The surface at stake is a patch of helices and neighbouring loops. Greasy and aromatic side chains sit at its middle, several acids are spread around them, and a few basic residues lie at its edges. What should a binder place against such a surface?

The target is a bacteriocin immunity protein from Companilactobacillus; such proteins protect bacteria from bacteriocins, often their own. The binder is a nanobody, a single antibody domain that makes contact mainly through three loops, CDR1, CDR2 and CDR3. Every structure and every binding outcome below is computed; none is measured.

Target sequence: MRKKNRLELLNLIDDVMSDTEGTSLIPVLEAFRTKIIAGYDNGALLDKMYYNIQHISLKDRNVNSDRIYDLLQFIDKSNVWHDLGKHLVKSR

Starting binder: QVQLVESGGGLVRTGGSLRLSCAASGSISRLNIMKWYRQAPGLQREWIATIINKGRIIYASSVEGRFTGSRENEETVYLYLNNLEPEDTAVYYCEVYDLLTRETYWGQGTQVTVSS

A model of the two together, with the target as the first chain:
Amino acid sequence: MRKKNRLELLNLIDDVMSDTEGTSLIPVLEAFRTKIIAGYDNGALLDKMYYNIQHISLKDRNVNSDRIYDLLQFIDKSNVWHDLGKHLVKSR
Amino acid sequence: QVQLVESGGGLVRTGGSLRLSCAASGSISRLNIMKWYRQAPGLQREWIATIINKGRIIYASSVEGRFTGSRENEETVYLYLNNLEPEDTAVYYCEVYDLLTRETYWGQGTQVTVSS
Repeated sequence: MRKKNRLELLNLIDDVMSDTEGTSLIPVLEAFRTKIIAGYDNGALLDKMYYNIQHISLKDRNVNSDRIYDLLQFIDKSNVWHDLGKHLVKSR
Repeated sequence: QVQLVESGGGLVRTGGSLRLSCAASGSISRLNIMKWYRQAPGLQREWIATIINKGRIIYASSVEGRFTGSRENEETVYLYLNNLEPEDTAVYYCEVYDLLTRETYWGQGTQVTVSS
């Protein structure tokens, strides 16, 4: 992952953590944040992060932040196997 | 399975107004992005608006200032069409992207016809 994108990802994670204090999402995001800072920021890690946020958000309604939209879209945009062009603000 | 139903289209005179609705049925996730598109006869489909949440709505420059989107809840959005012109005649489509399931759904469209 490029340095610019890593910094943006860390900022998005921190924004979501600020909005979701006290929820089951926090320890999961802290673990991913630590790995990303240590340089483990490949597509497989990003997919695991998306999956965990997805799963927790479906089960825990206390995980409720509009900033989750930005984090999930960023991960989708960065993932080679997703059609990010169809889900950007402007497409086609 | 999610189904989208657009409604509110019709015939209106130049300068008139309409409200379009898009309602999702089924198990749409609360984190979703809804978009409005239109397709005029013989033209390619054109993006009009993206509705991310109640406070974040983005418009194509061709309709900014005349069209207003809104989100009522996770399942329903509106598009208010104001100061309509004959060039706005098209079938209007709603699309939803479910951020939690990564599924995309389309409606069947609603016809808007603007007469001189």

Numbers run sequentially along each chain. On the target, Tyr50, Leu58, Tyr69 and Leu72 supply much of the greasy surface, Asp47, Asp66, Asp70 and Asp76 the acids, and Arg61 and Arg92 the basic edges. The starting binder is the first template. Each step changes the current template, and a variant replaces it only if predicted to bind better.

Step 1: Ile52 to Phe, Ile58 to Asn, Leu99 to Phe

Problem: We introduce three changes together. In CDR2, Ile52 packs against the target's Tyr69, while Ile58 has no steady contact. In CDR3, Leu99 packs on Tyr69 and Leu72, and its backbone hydrogen-bonds to Tyr50. What happens to binding?

Solution: Predicted binding increases, and this variant becomes the template. Phe52 now touches Asp66 as well as Tyr69. Phe99 adds Gln73 to its packing and a backbone hydrogen bond to Gln54. Asn58 still touches nothing steadily. The larger aromatic side chains probably cover more of the greasy surface, but the pose also shifts, and the three changes can't be credited separately.

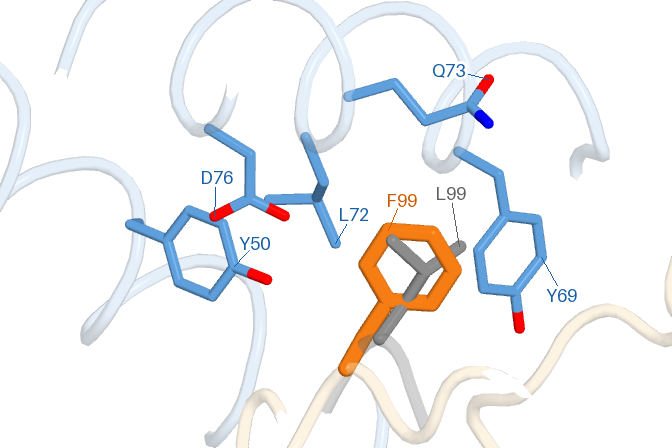
Leu99 to Phe, with the old side chain gray, the new one orange and the target's Tyr50, Tyr69, Leu72, Gln73 and Asp76 blue. Each close-up shows one of several predicted models, with close polar atoms joined by dashes; some don't hold up in repeat predictions, and the text doesn't count them.

Step 2: Phe52 to Leu, Tyr97 to Arg, Phe99 to Ile

Problem: Phe52 packs on the target's Asp66 and Tyr69, Tyr97 hydrogen-bonds to Asp76, and Phe99 covers Tyr69, Leu72 and Gln73. How is binding affected by changing all three?

Solution: Very negatively, by prediction, so the template stays. The model finds no placement it can trust, which leaves no new contacts to read. Two aromatic rings are lost at once, which may strip cover from the greasy patch, but this step can't say which change matters most.

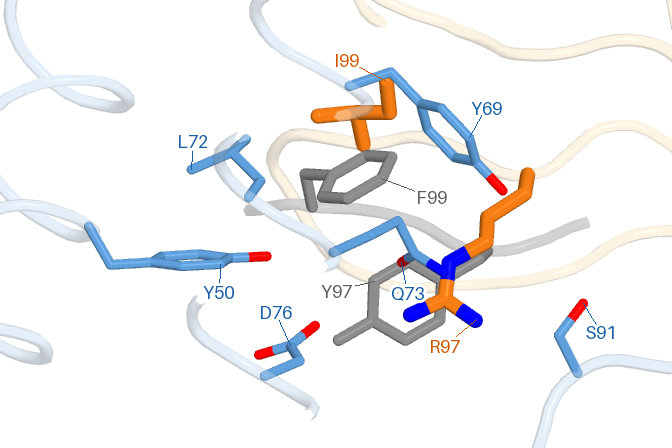
Phe99 to Ile and Tyr97 to Arg, near the target's Tyr50, Tyr69, Leu72, Gln73, Asp76 and Ser91.

Step 3: Lys54 to Arg

Problem: Lys54, in CDR2, packs on the target's Asn64 and Asp66, and its backbone hydrogen-bonds to Asp66. Is the Lys54 to Arg variant an improvement over the template?

Solution: No, the prediction is a step backward. Arg54 leaves Asp66, forms salt bridges with Asp47 and Asp76, and packs on Tyr50. The pose shifts, and Arg30 loses its contacts with Leu58. The positive charge is kept, so the likely cost is that the larger arginine settles among different acids and disturbs its neighbours.

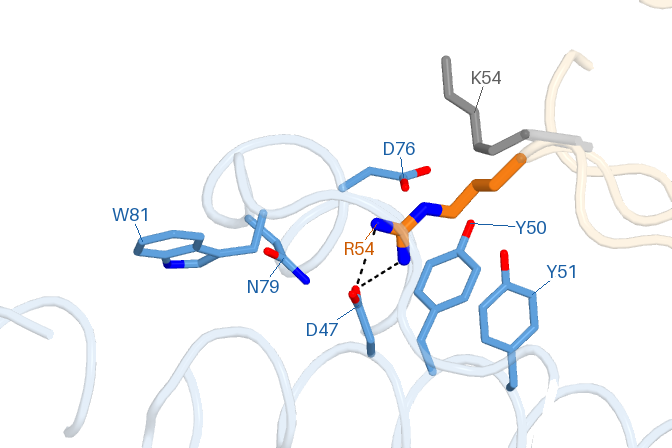
Lys54 to Arg, with the old binder laid onto the new pose, near the target's Asp47, Tyr50, Tyr51, Asp76, Asn79 and Trp81.

Step 4: Phe99 to Asp

Problem: Phe99 packs on the target's Tyr69, Leu72 and Gln73, while its backbone hydrogen-bonds to Tyr50 and Gln54. Is a change to Asp likely to hurt the interaction?

Solution: Yes, the prediction is that it hurts badly. No dependable pose emerges. Aspartate is small and negatively charged, a poor match for a greasy surface that also has Asp76 nearby.

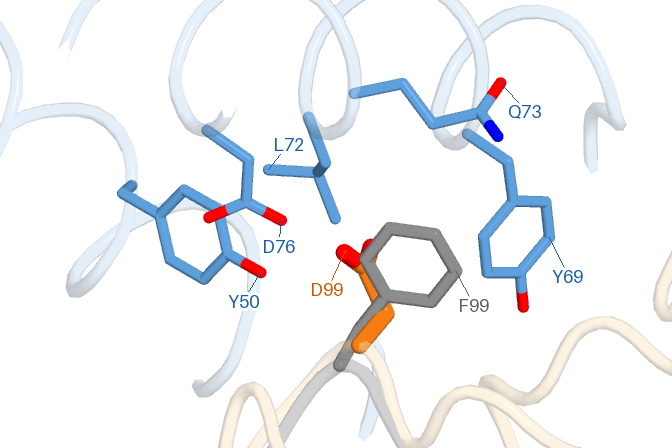
Phe99 to Asp, with the variant laid onto the earlier design's pose, near the target's Tyr50, Tyr69, Leu72, Gln73 and Asp76.

Step 5: Phe99 to Tyr

Problem: The same Phe99, with the same contacts, now gains only a hydroxyl group. If the binder carries Tyr99, does its binding get stronger?

Solution: No, it is predicted to weaken, though less severely than with Asp99. Tyr99 still packs on the target's Tyr69 and Leu72 and adds Ile68, but it loses Gln73 and both backbone hydrogen bonds. The pose shifts too. The added polar group probably sits less comfortably against a greasy surface.

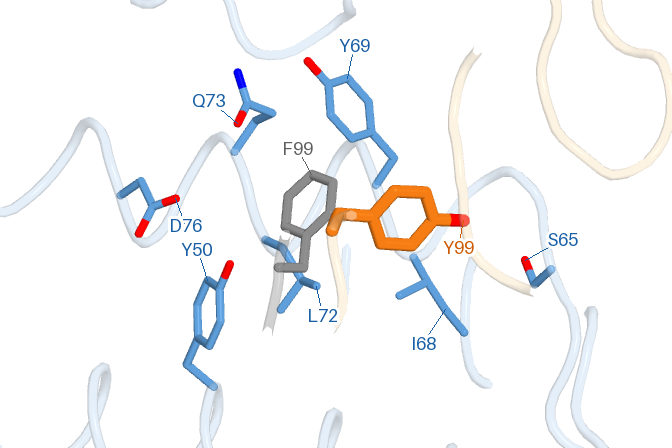
Phe99 to Tyr, near the target's Tyr50, Ser65, Ile68, Tyr69, Leu72, Gln73 and Asp76.

Step 6: Asn53 to Ser

Problem: Asn53, in CDR2, packs on the target's Tyr69, and its backbone hydrogen-bonds to Asp66. We shorten the side chain to serine. What happens to binding?

Solution: Predicted binding decreases sharply, and the model can't place the variant with confidence. Serine is polar like asparagine but smaller, so it may leave Tyr69 poorly covered.

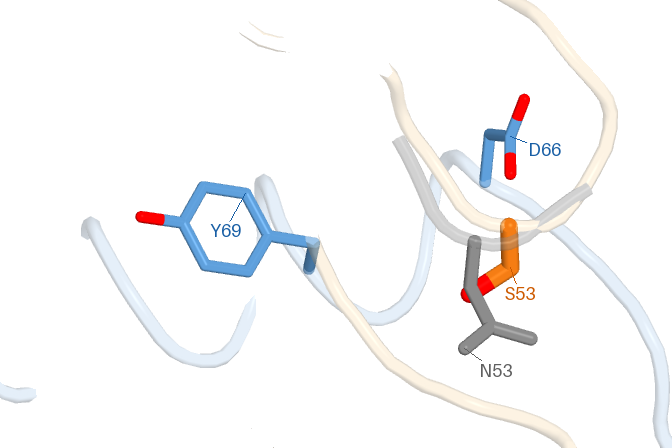
Asn53 to Ser, near the target's Asp66 and Tyr69.

Step 7: Ile33 to Leu

Problem: Ile33, in CDR1, packs on the target's Tyr69. How is binding affected when it becomes leucine?

Solution: It isn't, really, according to the prediction, and the template stays. Leu33 packs on Gln73 instead of Tyr69. Nearby, Asn53 gains a hydrogen bond to Tyr69 and Arg102 one to Tyr50, while Leu31 loses Ser57. Isoleucine and leucine are equally greasy and alike in size, which probably explains the small effect.

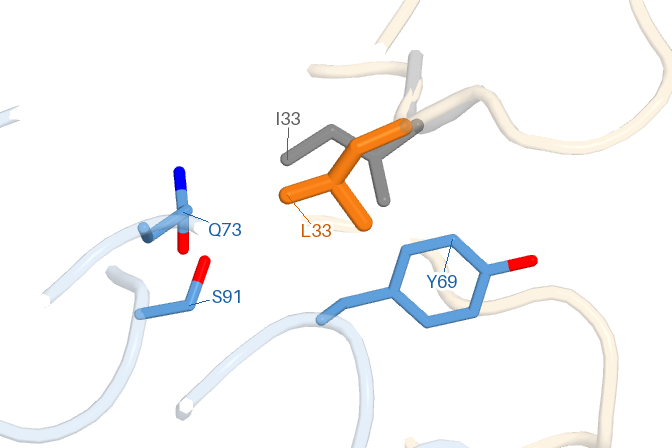
Ile33 to Leu, near the target's Tyr69, Gln73 and Ser91.

Step 8: Arg56 to Ile

Problem: Arg56, in CDR2, forms a salt bridge with the target's Asp70 and packs on Asp66, where its backbone also hydrogen-bonds. Is the isoleucine variant an improvement over the template?

Solution: No, it is predicted to be a step backward. The binder adopts a different pose, in which Ile56 packs on Tyr51, Gly85 and Leu88. Isoleucine has no charge to offer Asp70, so the loss of that pairing is a likely cause.

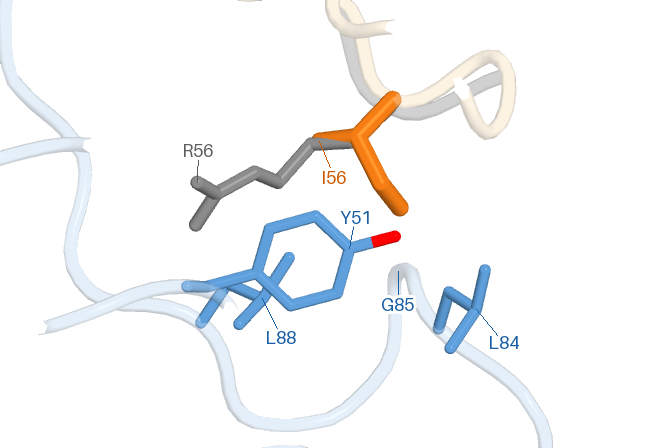
Arg56 to Ile, with the old binder laid onto the new pose, near the target's Tyr51, Leu84, Gly85 and Leu88.

Step 9: Phe52 to Arg

Problem: Phe52 packs on the target's Asp66 and Tyr69, with Asp70 close by. Is swapping the ring for a positive charge likely to hurt the interaction?

Solution: Yes, the model expects serious harm. Arg52 keeps both contacts and even gains a salt bridge with Asp70. Yet Asn53 loses its backbone hydrogen bond to Asp66, and Lys54 its packing there. The new charge pairing apparently doesn't repay those losses.

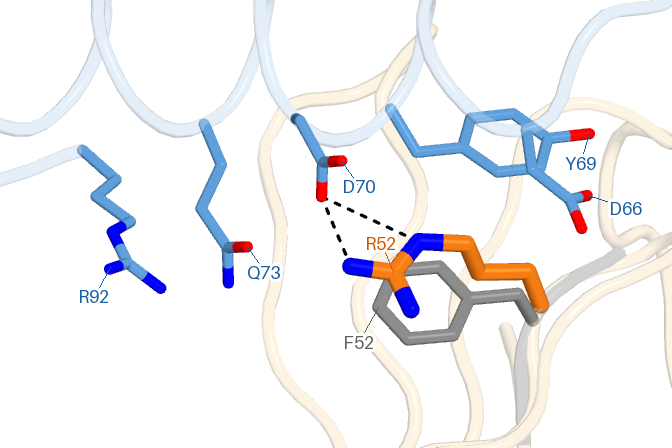
Phe52 to Arg, near the target's Asp66, Tyr69, Asp70, Gln73 and Arg92.

Step 10: Phe52 to Leu

Problem: Phe52 again, still on the target's Asp66 and Tyr69, now becomes a greasy residue without a ring. Does binding get stronger?

Solution: No, predicted binding weakens greatly, and no reliable pose is found. Leucine keeps the greasy character but is smaller and not aromatic, so it may cover Tyr69 less well.

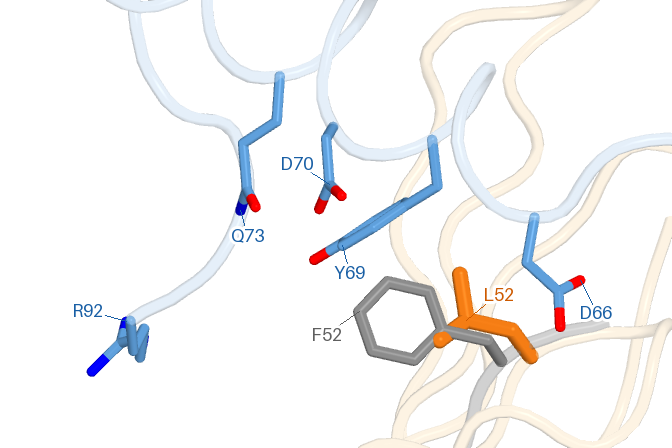
Phe52 to Leu, near the target's Asp66, Tyr69, Asp70, Gln73 and Arg92.

Step 11: Phe99 to Val

Problem: Phe99 reaches the target's Tyr69, Leu72 and Gln73, with backbone hydrogen bonds to Tyr50 and Gln54. We trim it to valine. What happens to binding?

Solution: Binding decreases strongly in the prediction. Val99 touches only Tyr69, and both backbone hydrogen bonds are gone. Leu31 also loses Gln54, Ser57 and Tyr69, although Arg102 gains a hydrogen bond to Tyr50. Valine is probably too small to fill the space.

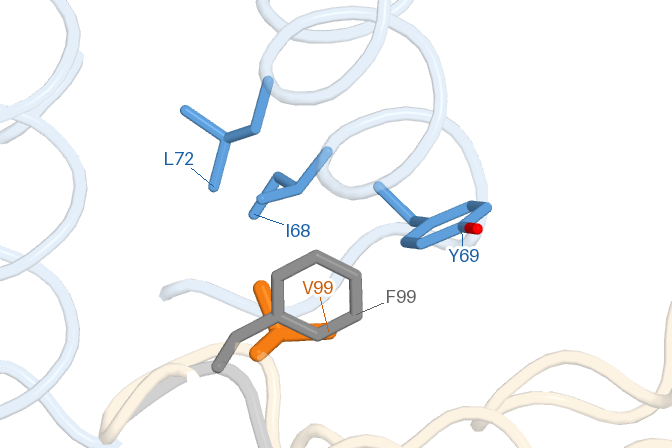
Phe99 to Val, with the old binder laid onto the new pose, near the target's Ile68, Tyr69 and Leu72.

Step 12: Phe99 to Trp

Problem: If size matters here, consider a larger ring in place of Phe99, against the same Tyr69, Leu72 and Gln73 of the target. How is binding affected?

Solution: Very negatively, the model predicts, and it offers no trustworthy pose. Tryptophan is aromatic and greasy, so its extra bulk is the likeliest difficulty.

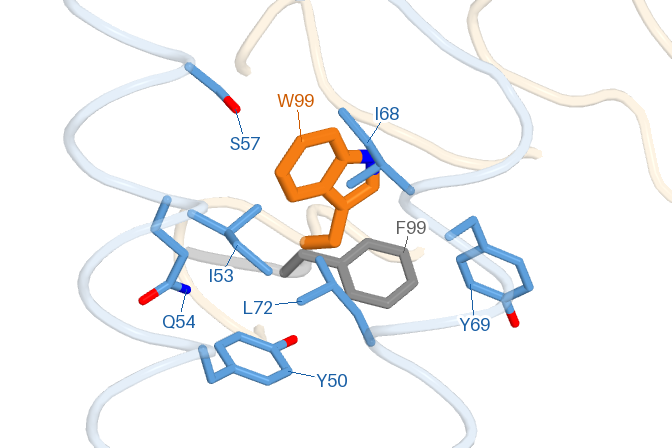
Phe99 to Trp, near the target's Tyr50, Ile53, Gln54, Ser57, Ile68, Tyr69 and Leu72.

Step 13: Arg102 to Leu

Problem: Arg102, in CDR3, packs on the target's Tyr50 and forms a salt bridge with Asp76. Is the leucine variant an improvement over the template?

Solution: No, it is predicted to be a long step backward. Leu102 only grazes Tyr50 and Gln54, and the pose shifts. Leucine can't form a salt bridge, so Asp76 loses its charged partner, which probably accounts for much of the damage.

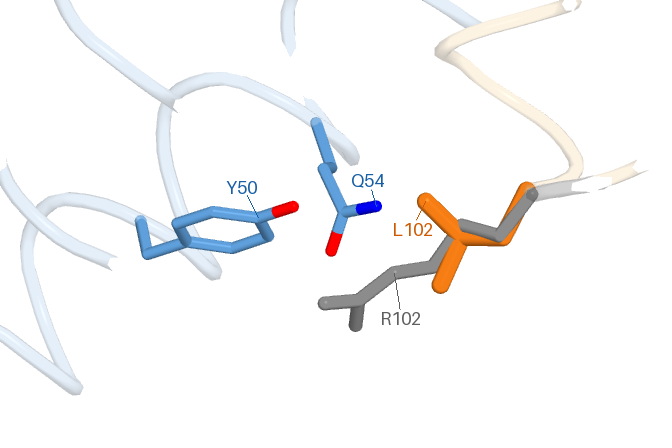
Arg102 to Leu, with the old binder laid onto the new pose, near the target's Tyr50 and Gln54.

Step 14: Thr104 to Ser

Problem: Thr104, near the end of CDR3, has no steady contact with the target. Is a change to serine likely to hurt the interaction?

Solution: No, the prediction is that it helps, and the Ser104 variant becomes the template. Ser104 has no steady contact either, so the contacts don't explain the gain.

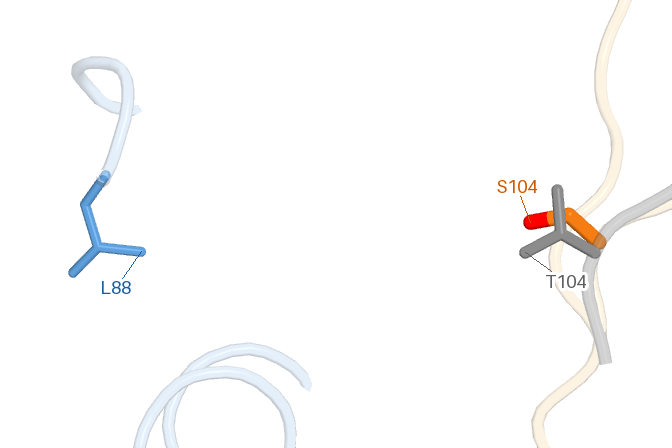
Thr104 to Ser, near the target's Leu88.

Step 15: Asn53 to Tyr

Problem: Asn53 packs on the target's Tyr69, with its backbone hydrogen-bonded to Asp66. If the binder carries a large aromatic residue here, does binding get stronger?

Solution: No, it is predicted to weaken drastically, with no pose worth trusting. Tyrosine is much larger than asparagine and may not fit the space.

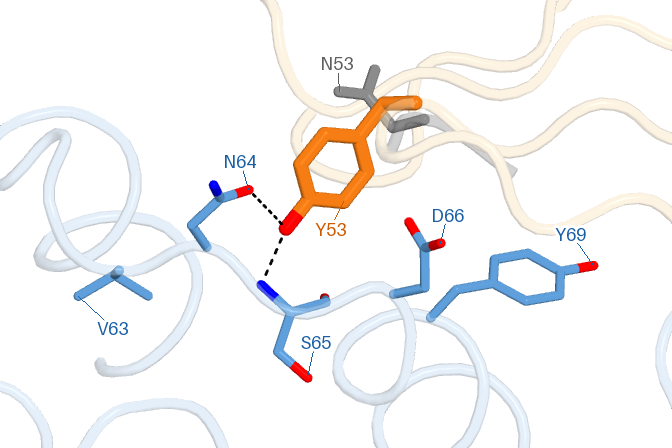
Asn53 to Tyr, near the target's Val63, Asn64, Ser65, Asp66 and Tyr69.

Step 16: Arg30 to Ser

Problem: Arg30, in CDR1, uses its side chain to hydrogen-bond to the backbone of the target's Ser57 and Leu58. It also packs on Leu58 and Arg61, the latter a like charge. We change it to serine. What happens to binding?

Solution: Predicted binding falls steeply, and the pose is not dependable. Removing the like charge brings no visible benefit; serine is probably too short to replace arginine's contacts.

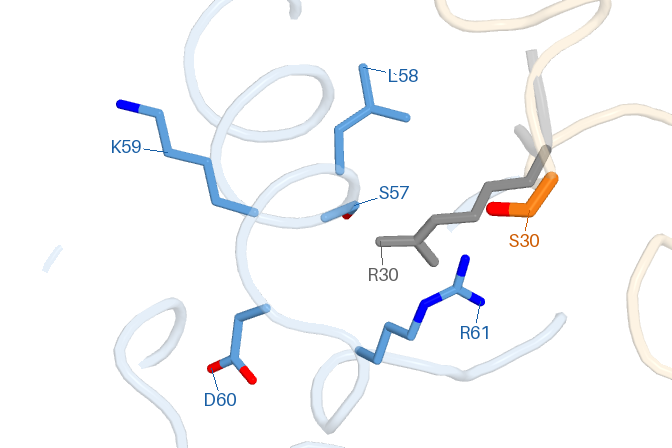
Arg30 to Ser, with the variant laid onto the earlier design's pose, near the target's Ser57, Leu58, Lys59, Asp60 and Arg61.

Step 17: Lys54 to Arg, on the current template

Problem: We repeat an earlier change, now with Ser104 in place. Lys54 still packs on the target's Asn64 and Asp66, with a backbone hydrogen bond to Asp66. How is binding affected?

Solution: Negatively, and by a wider predicted margin than before. Arg54 again pairs with Asp47 and Asp76, packing on Tyr50 and Tyr51 in a different pose. As before, the larger side chain probably gives up the Asp66 edge for other acids. Why the loss is greater this time is unclear.

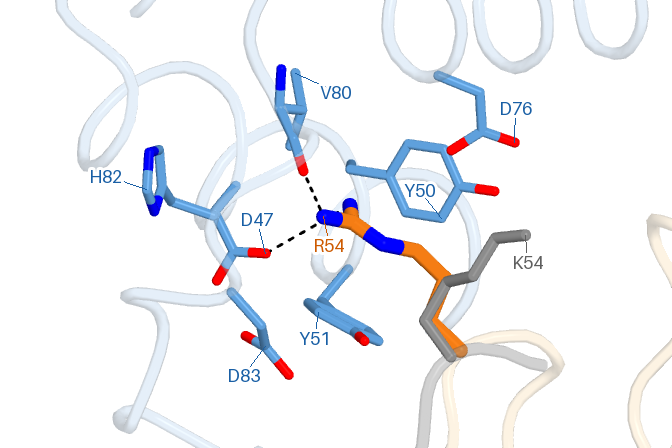
Lys54 to Arg, with the old binder laid onto the new pose, near the target's Asp47, Tyr50, Tyr51, Asp76, Val80, His82 and Asp83.

Step 18: Tyr97 to Val

Problem: Tyr97, in CDR3, hydrogen-bonds to the target's Asp76. Is the valine variant an improvement over the template?

Solution: No, it is predicted to be far worse, and no firm pose appears. Valine's side chain can't hydrogen-bond, so Asp76 probably loses a polar partner.

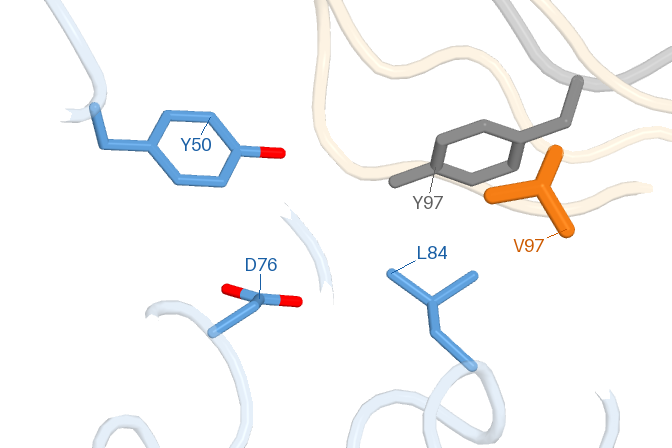
Tyr97 to Val, near the target's Tyr50, Asp76 and Leu84.

The best design

The best design is the template from step 14. It carries Phe52, Asn58, Phe99 and Ser104, and is predicted to bind far better than the starting binder, with moderate confidence in its modelled interface.

Final binder: QVQLVESGGGLVRTGGSLRLSCAASGSISRLNIMKWYRQAPGLQREWIATIFNKGRINYASSVEGRFTGSRENEETVYLYLNNLEPEDTAVYYCEVYDFLTRESYWGQGTQVTVSS

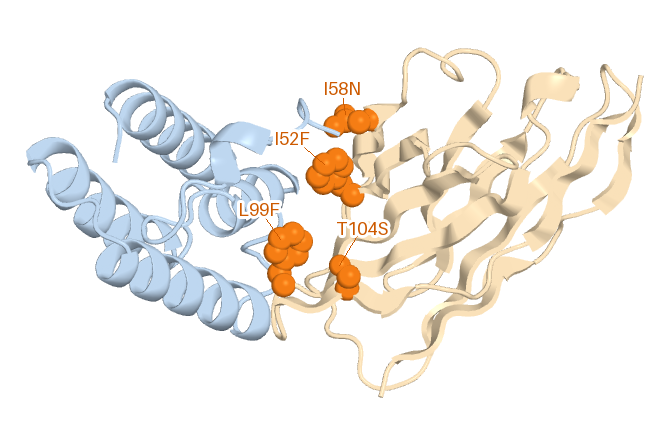
The whole final complex, with the target pale blue, the binder pale orange and the side chains that differ from the start shown as orange spheres.

What this target wants

The predictions favor an aromatic centre. Position 99 does best with Phe, facing the target's Tyr69, Leu72 and Gln73: Val appears too small, Trp too large, Tyr slightly too polar and Asp wrongly charged. Position 52 also favors Phe over Leu or Arg. The gain over the original Leu99 and Ile52 came from a joint change, so neither ring can claim it alone.

Around that centre, the target's acids favor matched partners: Arg56 for Asp70, and Arg102 and Tyr97 for Asp76. Lys54 suits the Asp66 edge better than Arg, so positive charge alone isn't enough. Arg30 earns its place by reaching the backbone of Ser57 and Leu58. Asn53 seems to need its middling size, since both Ser and Tyr fare badly. Position 33 tolerates either Ile or Leu.

What should a designer avoid? Shrinking or overfilling position 99, removing the charges that meet Asp70 and Asp76, and assuming that a new salt bridge must help: Arg52 and Arg54 both gain one and are still predicted to do worse. The benefit of Ser104 remains unexplained, a reminder that visible contacts don't tell the whole story.